# Side-chain substitutions in a nanobody against the phosphocarrier protein HPr

The helical face of HPr posed a problem of mixed chemistry. Alanine, methionine, leucine and phenylalanine side chains lay among glutamates, an aspartate, a lysine and an arginine. A binder had to cover nonpolar surface while accommodating charged groups that are costly to take out of water.

The target had this sequence: MYEKTVVVKNKTGLHARPAAMFVQTANKFKSEIFIEKEGKKVNAKSIMGVMSLAVSQGTTITISAQGEDEKDAVEALVELVESKFGEE

The starting nanobody (VHH) had this one: EVQLVESGGGVVQPGGSLRLSCAASGFTLGNLPMYWYRQAAGIERELIAAIYISGKTHYVDSVKGRFTISRDNSENTMYLQMNSLRAEDTGLYYCARFDFEESGGDVRIYDIWGQGTLVTVSS

Predicted starting complex, target first:
């Protein structure tokens, strides 16, 4: 298992477009992937799950993965968060 | 309208090289993830390379060290440099970008694809 913690800094947080981009990226990997906010852990490959977290700007999240590509999966998702999903 | 047009495919001998291009229109390349896929006969499309917003790249094991994804944001074009080609690399190569639809509170995620460019590796 591999995990990292990152702060969401884009203005919309994990709203529709950033959430969709996050989920699509997660689905490119074979590992099981989870996103956690304030003790609530959901499947990162589920658009409904990710949006249910209501992640806003300034929120700290933990991204974790387990599988053959776990490190690549977590690093790709952290990259999206740190690049602010191409947003402000 | 969003479009992706692949080019640069052809016939090449094993060990040879090809450079594929993916010309994008209707959106700005570089502010979302972009992908290369390939499809061999009788096999599902498989992801082979990705380039993310920062320019960070990822490759599947079968192409690591042989293929390089890159982009030129000023030309709105993504590339796949393919070296040390093998017969198993034969297939139809597609570029793809992220897209989504939002309707009635539901979000549907999908890719937009080009038409593909054929790569044949044979002696």
């Amino acid at each position: 298992m591999y995990e990292k913690t990152v702060v969401v800094k884009n203005k919309t947080g994990l709203h529709a477009r950033p959430a969709a981009m996050f989920v699509q990226t997660a689905n490119k990997f074979k590992s099981e992937i989870f996103i956690e906010k304030e003790g609530k852990k959901v499947n990162a490959k589920s658009i409904m799950g990710v949006m249910s977290l209501a992640v806003s700007q300034g929120t700290t999240i933990t991204i974790s993965a387990q599988g053959e590509d776990e490190k690549d999966a977590v690093e790709a998702l952290v990259e999206l968060v740190e690049s602010k999903f191409g947003e402000e | 309208e969003v479009q992706l047009v692949e080019s640069g495919g052809g016939v090449v001998q094993p060990g040879g090289s090809l450079r594929l291009s993916c010309a994008a229109s209707g959106f700005t390349l570089g502010n979302l993830p972009m992908y290369w896929y390939r499809q061999a006969a009788g096999i599902e499309r498989e992801l082979i390379a990705a380039i993310y917003i920062s320019g960070k790249t990822h490759y599947v094991d079968s192409v690591k060290g042989r293929f390089t994804i890159s982009r030129d944001n000023s030309e709105n074009t993504m590339y796949l440099q393919m070296n040390s080609l093998r017969a198993e690399d034969t297939g139809l190569y597609y570029c793809a970008r992220f897209d989504f639809e939002e309707s009635g509170g539901d979000v549907r995620i999908y890719d937009i694809w080009g038409q593909g460019t054929l790569v044949t590796v044979s002696s």

Numbering ran sequentially along each chain and followed no antibody scheme. Each mutant was made from, and compared with, the best design so far, called the parent. All structures and changes in binding were computed, and none was measured.

In the starting model, the binder's CDR2 loop lay along target residues D72 to F85. CDR3 reached the target's A16 to K28 stretch and also I47 and M51, while CDR1 and framework side chains gathered around target K28.

## I53R+V107D

Predicted affinity was much lower for I53R+V107D. In the parent, I53 of CDR2 rested against target S83 and F85, and V107 of CDR3 against target I47 and M51. The mutant could not be placed reliably on HPr. Both substitutions brought charge to largely nonpolar contacts, so either could have been responsible.

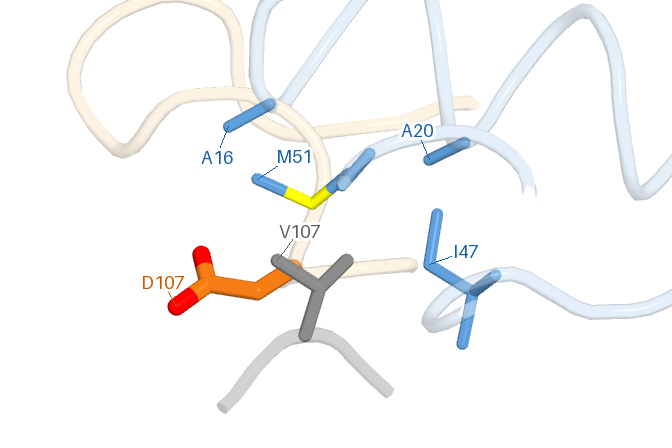
V107D laid onto the parent's pose, with the old side chain gray, the new one orange, and target A16, A20, I47 and M51 blue. In every panel, a dashed line is a polar contact in that particular model; the text goes by what most predictions agree on, which may be fewer bonds.

## F98Q+D99T

The CDR3 mutant F98Q+D99T was a poorer predicted binder. F98 had covered target A20, M21 and Q24, and glutamine kept only the latter two. T99 grazed target Q24, whereas D99 had lacked a steady partner. Elsewhere, binder K56 gained contact with target E79, but binder Y35 lost its hydrogen bond to Q24. The cost could not be assigned to either substitution alone.

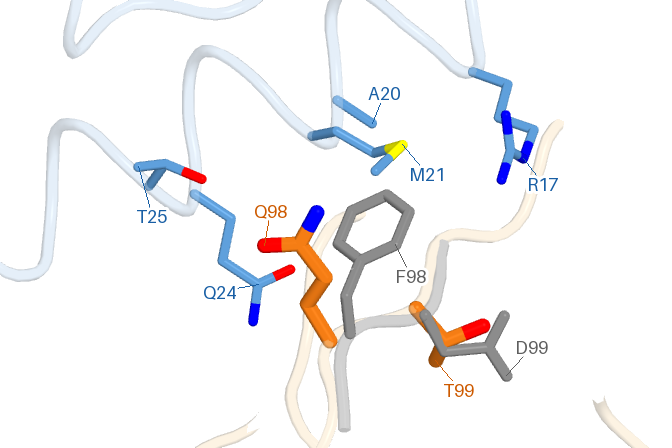
F98Q+D99T beside target R17, A20, M21, Q24 and T25.

## S54D+Y110F

The calculation strongly disfavored S54D+Y110F and gave no dependable complex. S54 in CDR2 had hydrogen-bonded to target E79, while Y110 in CDR3 had no persistent contact. Repulsion between the new aspartate and E79 was a plausible cause, although an effect of Y110F was not excluded.

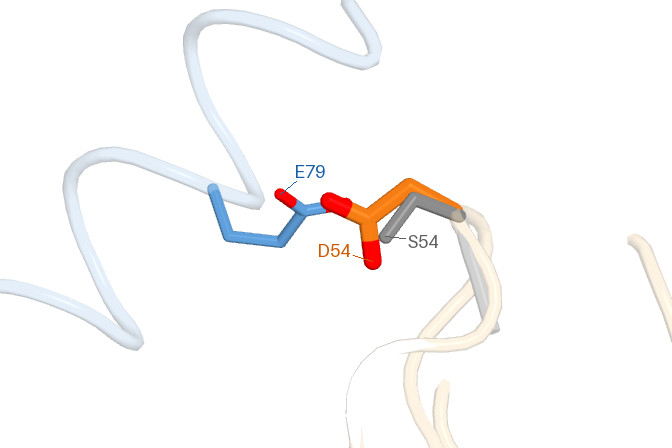
S54D superimposed on the parent's pose, next to target E79.

## I53N+H58R

I53N+H58R, both in CDR2, was predicted to bind much more weakly, and its orientation was uncertain. Asparagine put a polar amide where isoleucine had met target S83 and F85. Arginine might have been expected to suit target D72, the neighbor of binder H58, but any such attraction did not rescue the pair.

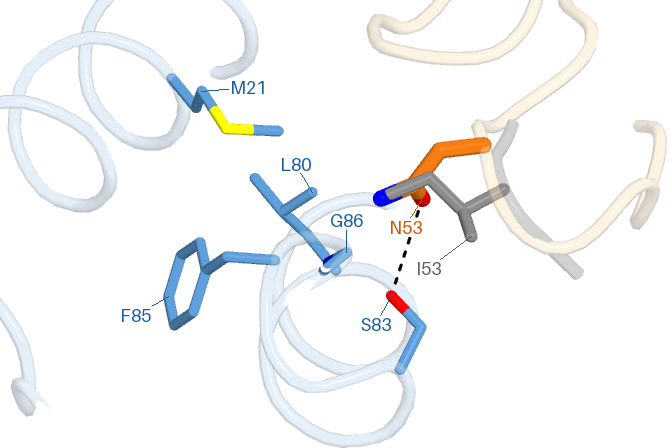
I53N among target M21, L80, S83, F85 and G86.

## L29F+F100Y

Together, L29F and F100Y were predicted to be very harmful. Binder L29 in CDR1 had made no steady contact, whereas F100 in CDR3 had lain on target A16, R17 and A20. The added hydroxyl may have fitted poorly there, or the larger residue may have disturbed CDR1. No trustworthy structure emerged to distinguish these explanations.

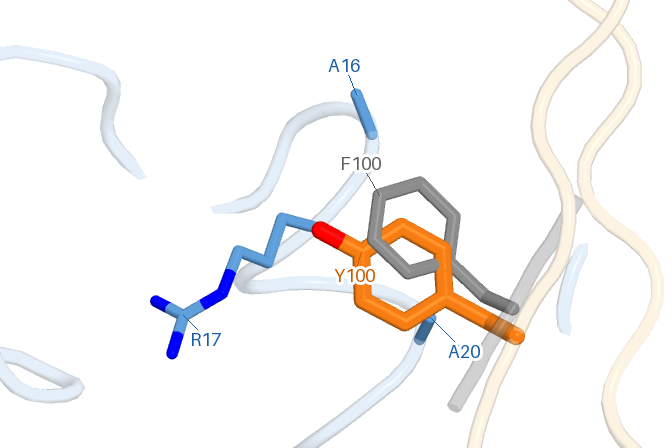
F100Y with target A16, R17 and A20.

## H58A+D111G

H58A+D111G had far lower predicted affinity and no well-defined binding mode. Alanine removed the CDR2 ring that had touched target D72. Glycine removed the CDR3 carboxylate that had formed a hydrogen bond to target Q24 and a salt bridge with target K28. Either loss could have mattered.

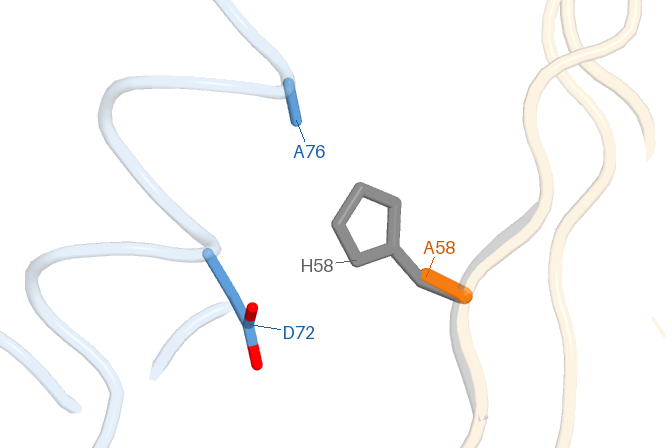
H58A placed on the parent's pose, near target D72 and A76.

## S54L+I109A

S54L+I109A was predicted to bind more tightly and became the parent. In CDR2, leucine gave up the serine side chain's hydrogen bond to target E79, kept the backbone bond, and extended its packing to target E82 and S83. Binder G55 and K56 also gained backbone hydrogen bonds to E79, and K56 reached target E75.

In CDR3, alanine lost the isoleucine's contacts with target A20, V23, Q24 and I47. Binder P33 lost its packing on target M21 and L80, and binder Y35 its bond to Q24. A better-seated CDR2 probably outweighed these losses, though the substitutions were not tested separately.

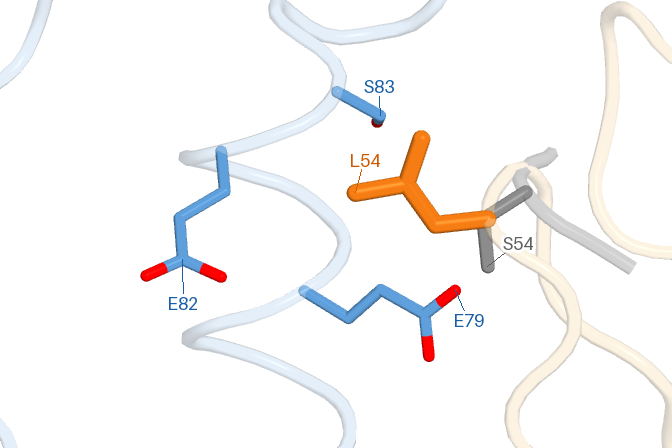
S54L alongside target E79, E82 and S83.

## G55I

G55I was strongly disfavored by the calculation. This CDR2 position kept its backbone bond to target E79, and binder P33, Y52 and I53 even gained packing. However, binder L54 lost target E82, binder F98 lost target K28, and binder D99 lost a salt bridge with target R17. These mixed changes did not readily explain so large a penalty. The loop may have needed a backbone geometry that is easy for glycine but strained for a β-branched residue.

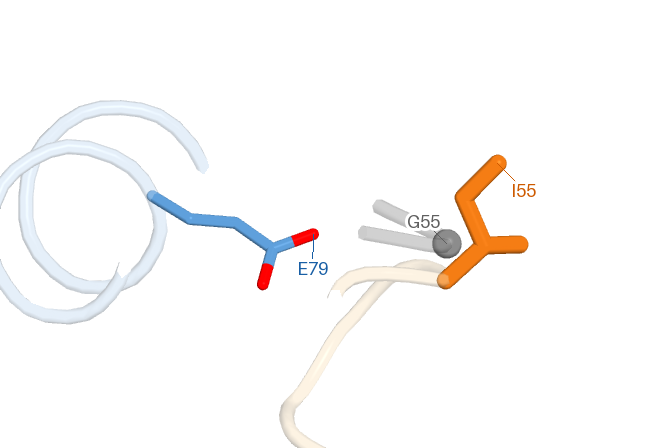
G55I and target E79.

## Y35T+F98E

Y35T+F98E made a much poorer predicted binder, with no reliable docked arrangement. Y35 in CDR1 and F98 in CDR3 had both leaned on target K28, and F98 on target Q24 too. Glutamate could in principle pair with lysine, but that possibility apparently did not compensate for replacing both rings with smaller, polar groups.

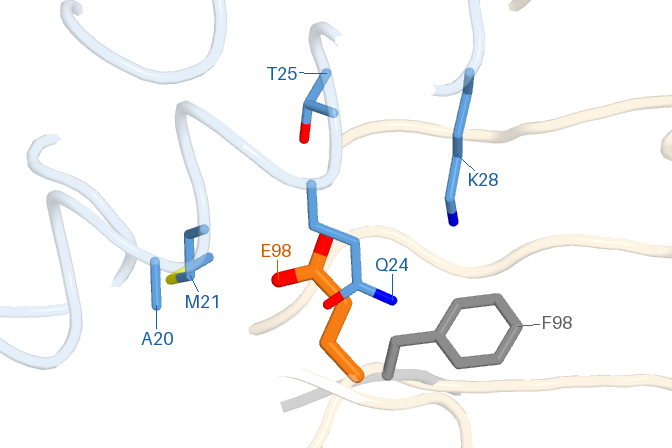
F98E facing target A20, M21, Q24, T25 and K28.

## I53R

On its own, I53R sharply lowered predicted affinity. The isoleucine had packed against target S83 and F85, whereas the arginine mutant found no convincing fit. Together with the paired mutants at this position, this suggested that the surface by F85 preferred a nonpolar partner, despite the acidic residues nearby.

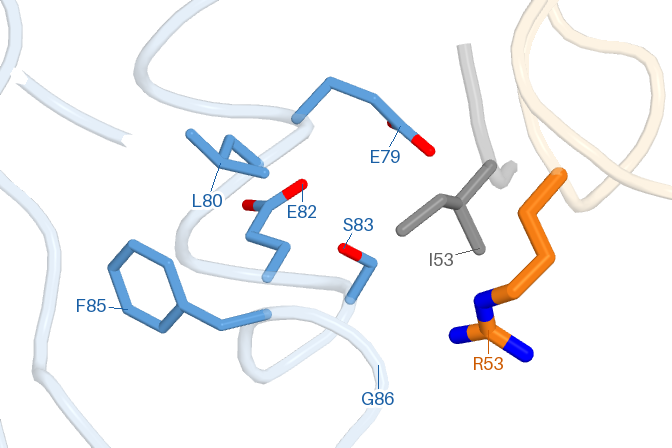
I53R near target E79, L80, E82, S83 and F85.

## Y52N

Much weaker binding was predicted for Y52N, and the geometry of the complex was left unresolved. The CDR2 tyrosine had lain over target A76. An alanine leaves room on a helix for a broad ring, and the short, polar asparagine probably could not fill that space.

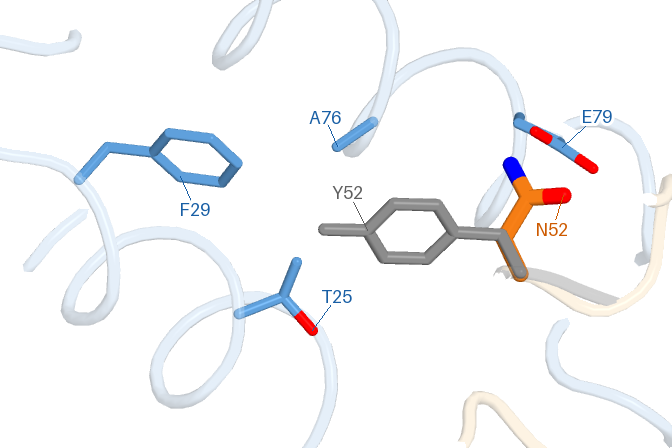
Y52N overlaid on the parent's pose, with target T25, F29, A76 and E79.

## H58Y

The calculation favored H58Y, which was carried forward. Tyrosine touched target F29 and D72, just as the CDR2 histidine had in this parent, and its larger ring may have covered them better. Binder P33 regained target M21 and L80. In CDR3, F98 exchanged target K28 for R17, D99 lost its salt bridge, and F100 lost target M21, so the contacts identified no single cause.

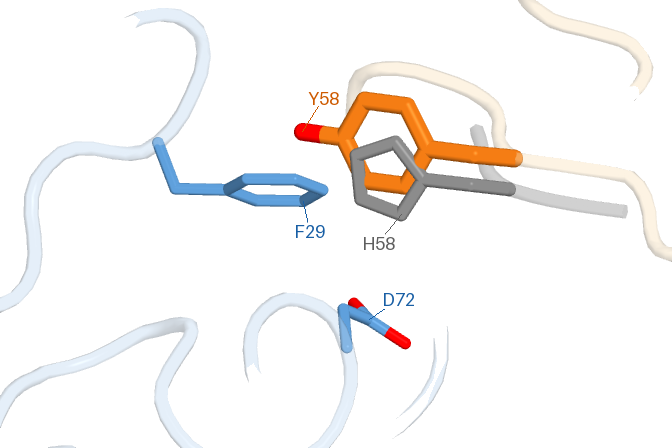
H58Y against target F29 and D72.

## F98P

F98P was predicted to be essentially harmless, but it brought no gain and the parent was retained. The phenylalanine had spanned target R17, A20, M21 and Q24, while proline only brushed Q24. Binder F100 picked up M21, and binder V107 shifted from target I47 and M51 to A20. These CDR3 neighbors seemed to compensate for the missing ring.

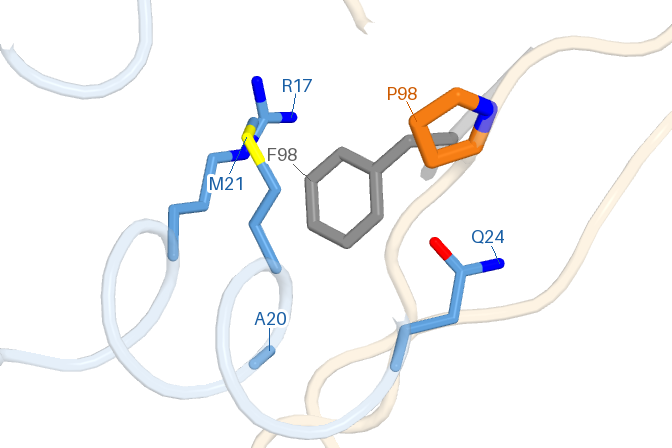
F98P opposite target R17, A20, M21 and Q24.

## D111L

Predicted affinity fell steeply with D111L. The hydrogen bond to target Q24 and the salt bridge with target K28 both disappeared, leaving leucine in glancing contact with the lysine. Among other shifts, binder A109 gained a backbone bond to Q24, which did not offset the loss. The carboxylate thus appeared to be an important polar anchor, consistent with H58A+D111G.

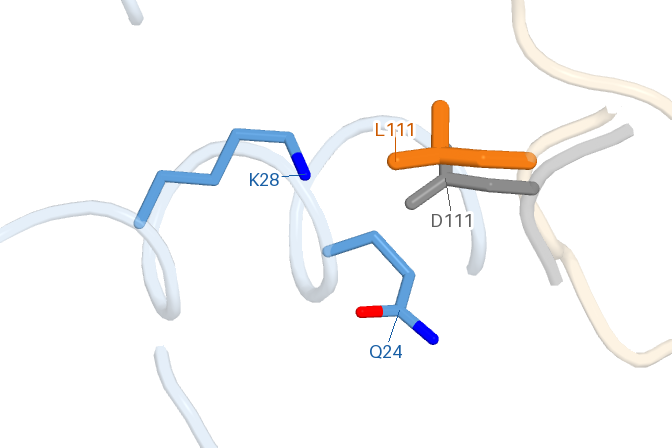
D111L beside target Q24 and K28.

## P33L+Y110H

P33L+Y110H was a far poorer predicted binder. Leucine preserved the CDR1 proline's contacts with target M21 and L80, but histidine lost the backbone hydrogen bond that Y110 made to target Q24 in this parent. Binder Y35 regained a bond to Q24, while binder F98 and A109 lost target R17 and A20, respectively. Either a loosened CDR3 or the loss of proline's rigidity could have contributed.

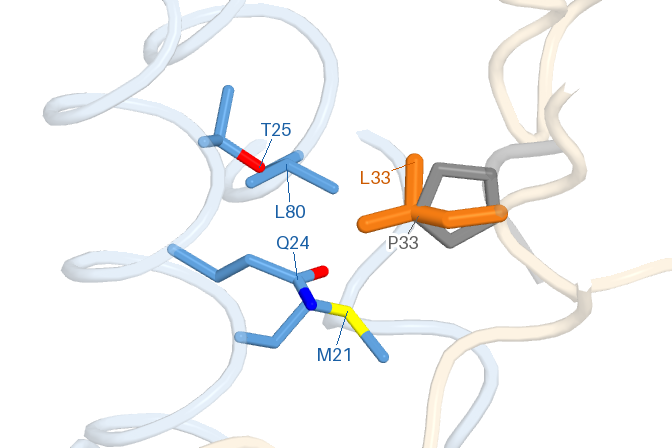
P33L with target M21, Q24, T25 and L80.

## Y52N+V107W

Y52N+V107W was heavily disfavored by the calculation, which settled on no credible pose. Binder Y52 had contacted target A76 and E79, and binder V107 had contacted target A16, I47 and M51. Because Y52N alone had already been predicted to be very harmful, the result said little about tryptophan at position 107.

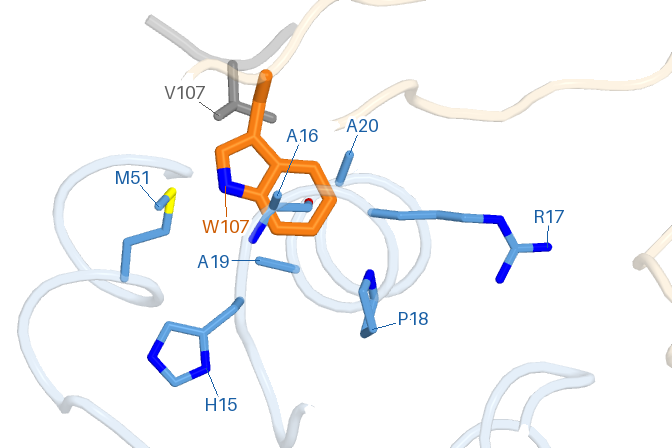
V107W set on the parent's pose, near target H15 to A20 and M51.

## P33G+K56N

The mutant P33G+K56N was predicted to bind far more weakly, and its contacts could not be established. P33 had packed against target M21 and L80. K56 had lain along target E75 and E79, with a salt bridge to the first and a backbone bond to the second. Both replacements offered less nonpolar surface, and glycine may also have loosened CDR1.

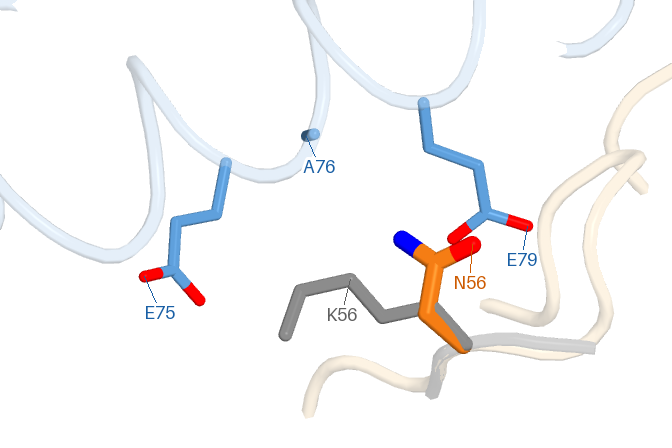
K56N mapped onto the parent's pose, with target E75, A76 and E79.

## L54F+F100Y

L54F+F100Y gave much lower predicted affinity and an ill-defined complex. Binder L54 had fitted against target E79, E82 and S83, where a rigid ring might have crowded the backbone bonds. Binder F100 had covered target A16, R17 and A20. The recurrence of F100Y in a strongly disfavored pair cast suspicion on its hydroxyl without isolating it.

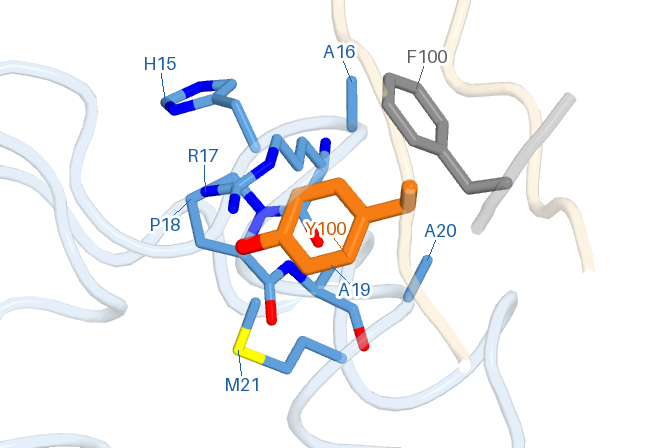
F100Y laid over the parent's pose, beside target H15 to M21.

## K56L+F98P

Predicted affinity was higher for K56L+F98P, and both substitutions were kept. Leucine gave up the salt bridge with target E75 but retained the packing on target E75 and E79 and the backbone bond to E79. Binder I53 added its own backbone bond to E79, while binder Y52 lost contact with that residue. P98 again scarcely reached target Q24, with the same adjustments of binder F100 and V107 as before.

Since F98P alone had been neutral in this parent, the gain most likely came from K56L, at least in combination with proline. Covering the glutamates' methylene groups may have been worth more than a salt bridge competing with water.

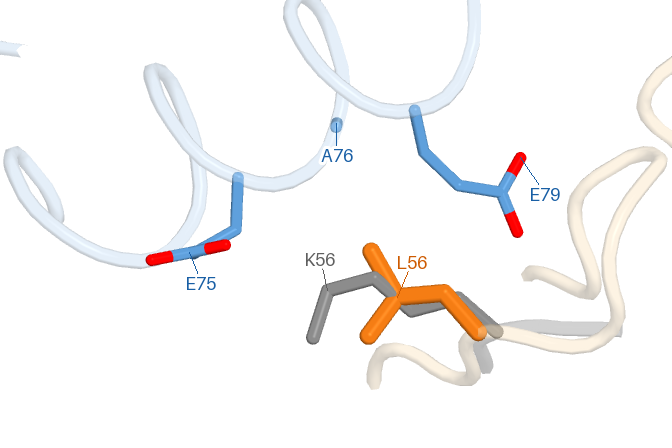
K56L along target E75, A76 and E79.

## S54L+K56L+H58Y+F98P+I109A

The best design carried S54L+K56L+H58Y+F98P+I109A. It was predicted to bind far more tightly than the starting nanobody, and its interface was modelled with confidence.

Its sequence was: EVQLVESGGGVVQPGGSLRLSCAASGFTLGNLPMYWYRQAAGIERELIAAIYILGLTYYVDSVKGRFTISRDNSENTMYLQMNSLRAEDTGLYYCARPDFEESGGDVRAYDIWGQGTLVTVSS

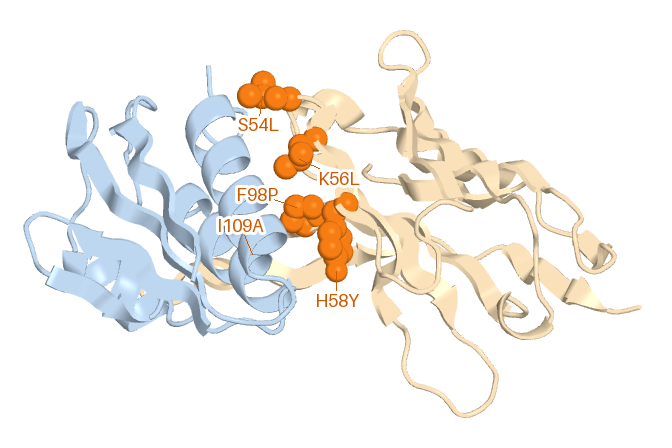
The final complex, with HPr pale blue, the nanobody pale orange, and the side chains that differ from the start as orange spheres.

The predictions favored a binder with two polar anchors. The CDR2 backbone from position 53 to 56 hydrogen-bonded to target E79, and the carboxylate of binder D111 engaged target Q24 and K28, with binder Y35, Y37 and L47 also surrounding the lysine. Around E79, they favored aliphatic side chains at binder positions 53, 54 and 56, glycine at 55, and tyrosines at 52 and 58. Binder P33 and F100 covered target M21 and were best left in place, although the evidence came only from paired substitutions. Large side chains at binder positions 98 and 109 were dispensable in the contexts tested.

The clearest changes to avoid, according to the calculation, were arginine at 53, a small polar residue at 52, a branched residue at 55 and loss of the acid at 111. Paired mutants also argued, less firmly, against an acid at 54 and tyrosine at 100. Along HPr's acidic helix, the favored solution was backbone hydrogen bonding surrounded by nonpolar packing, with no need to match each target charge with its opposite.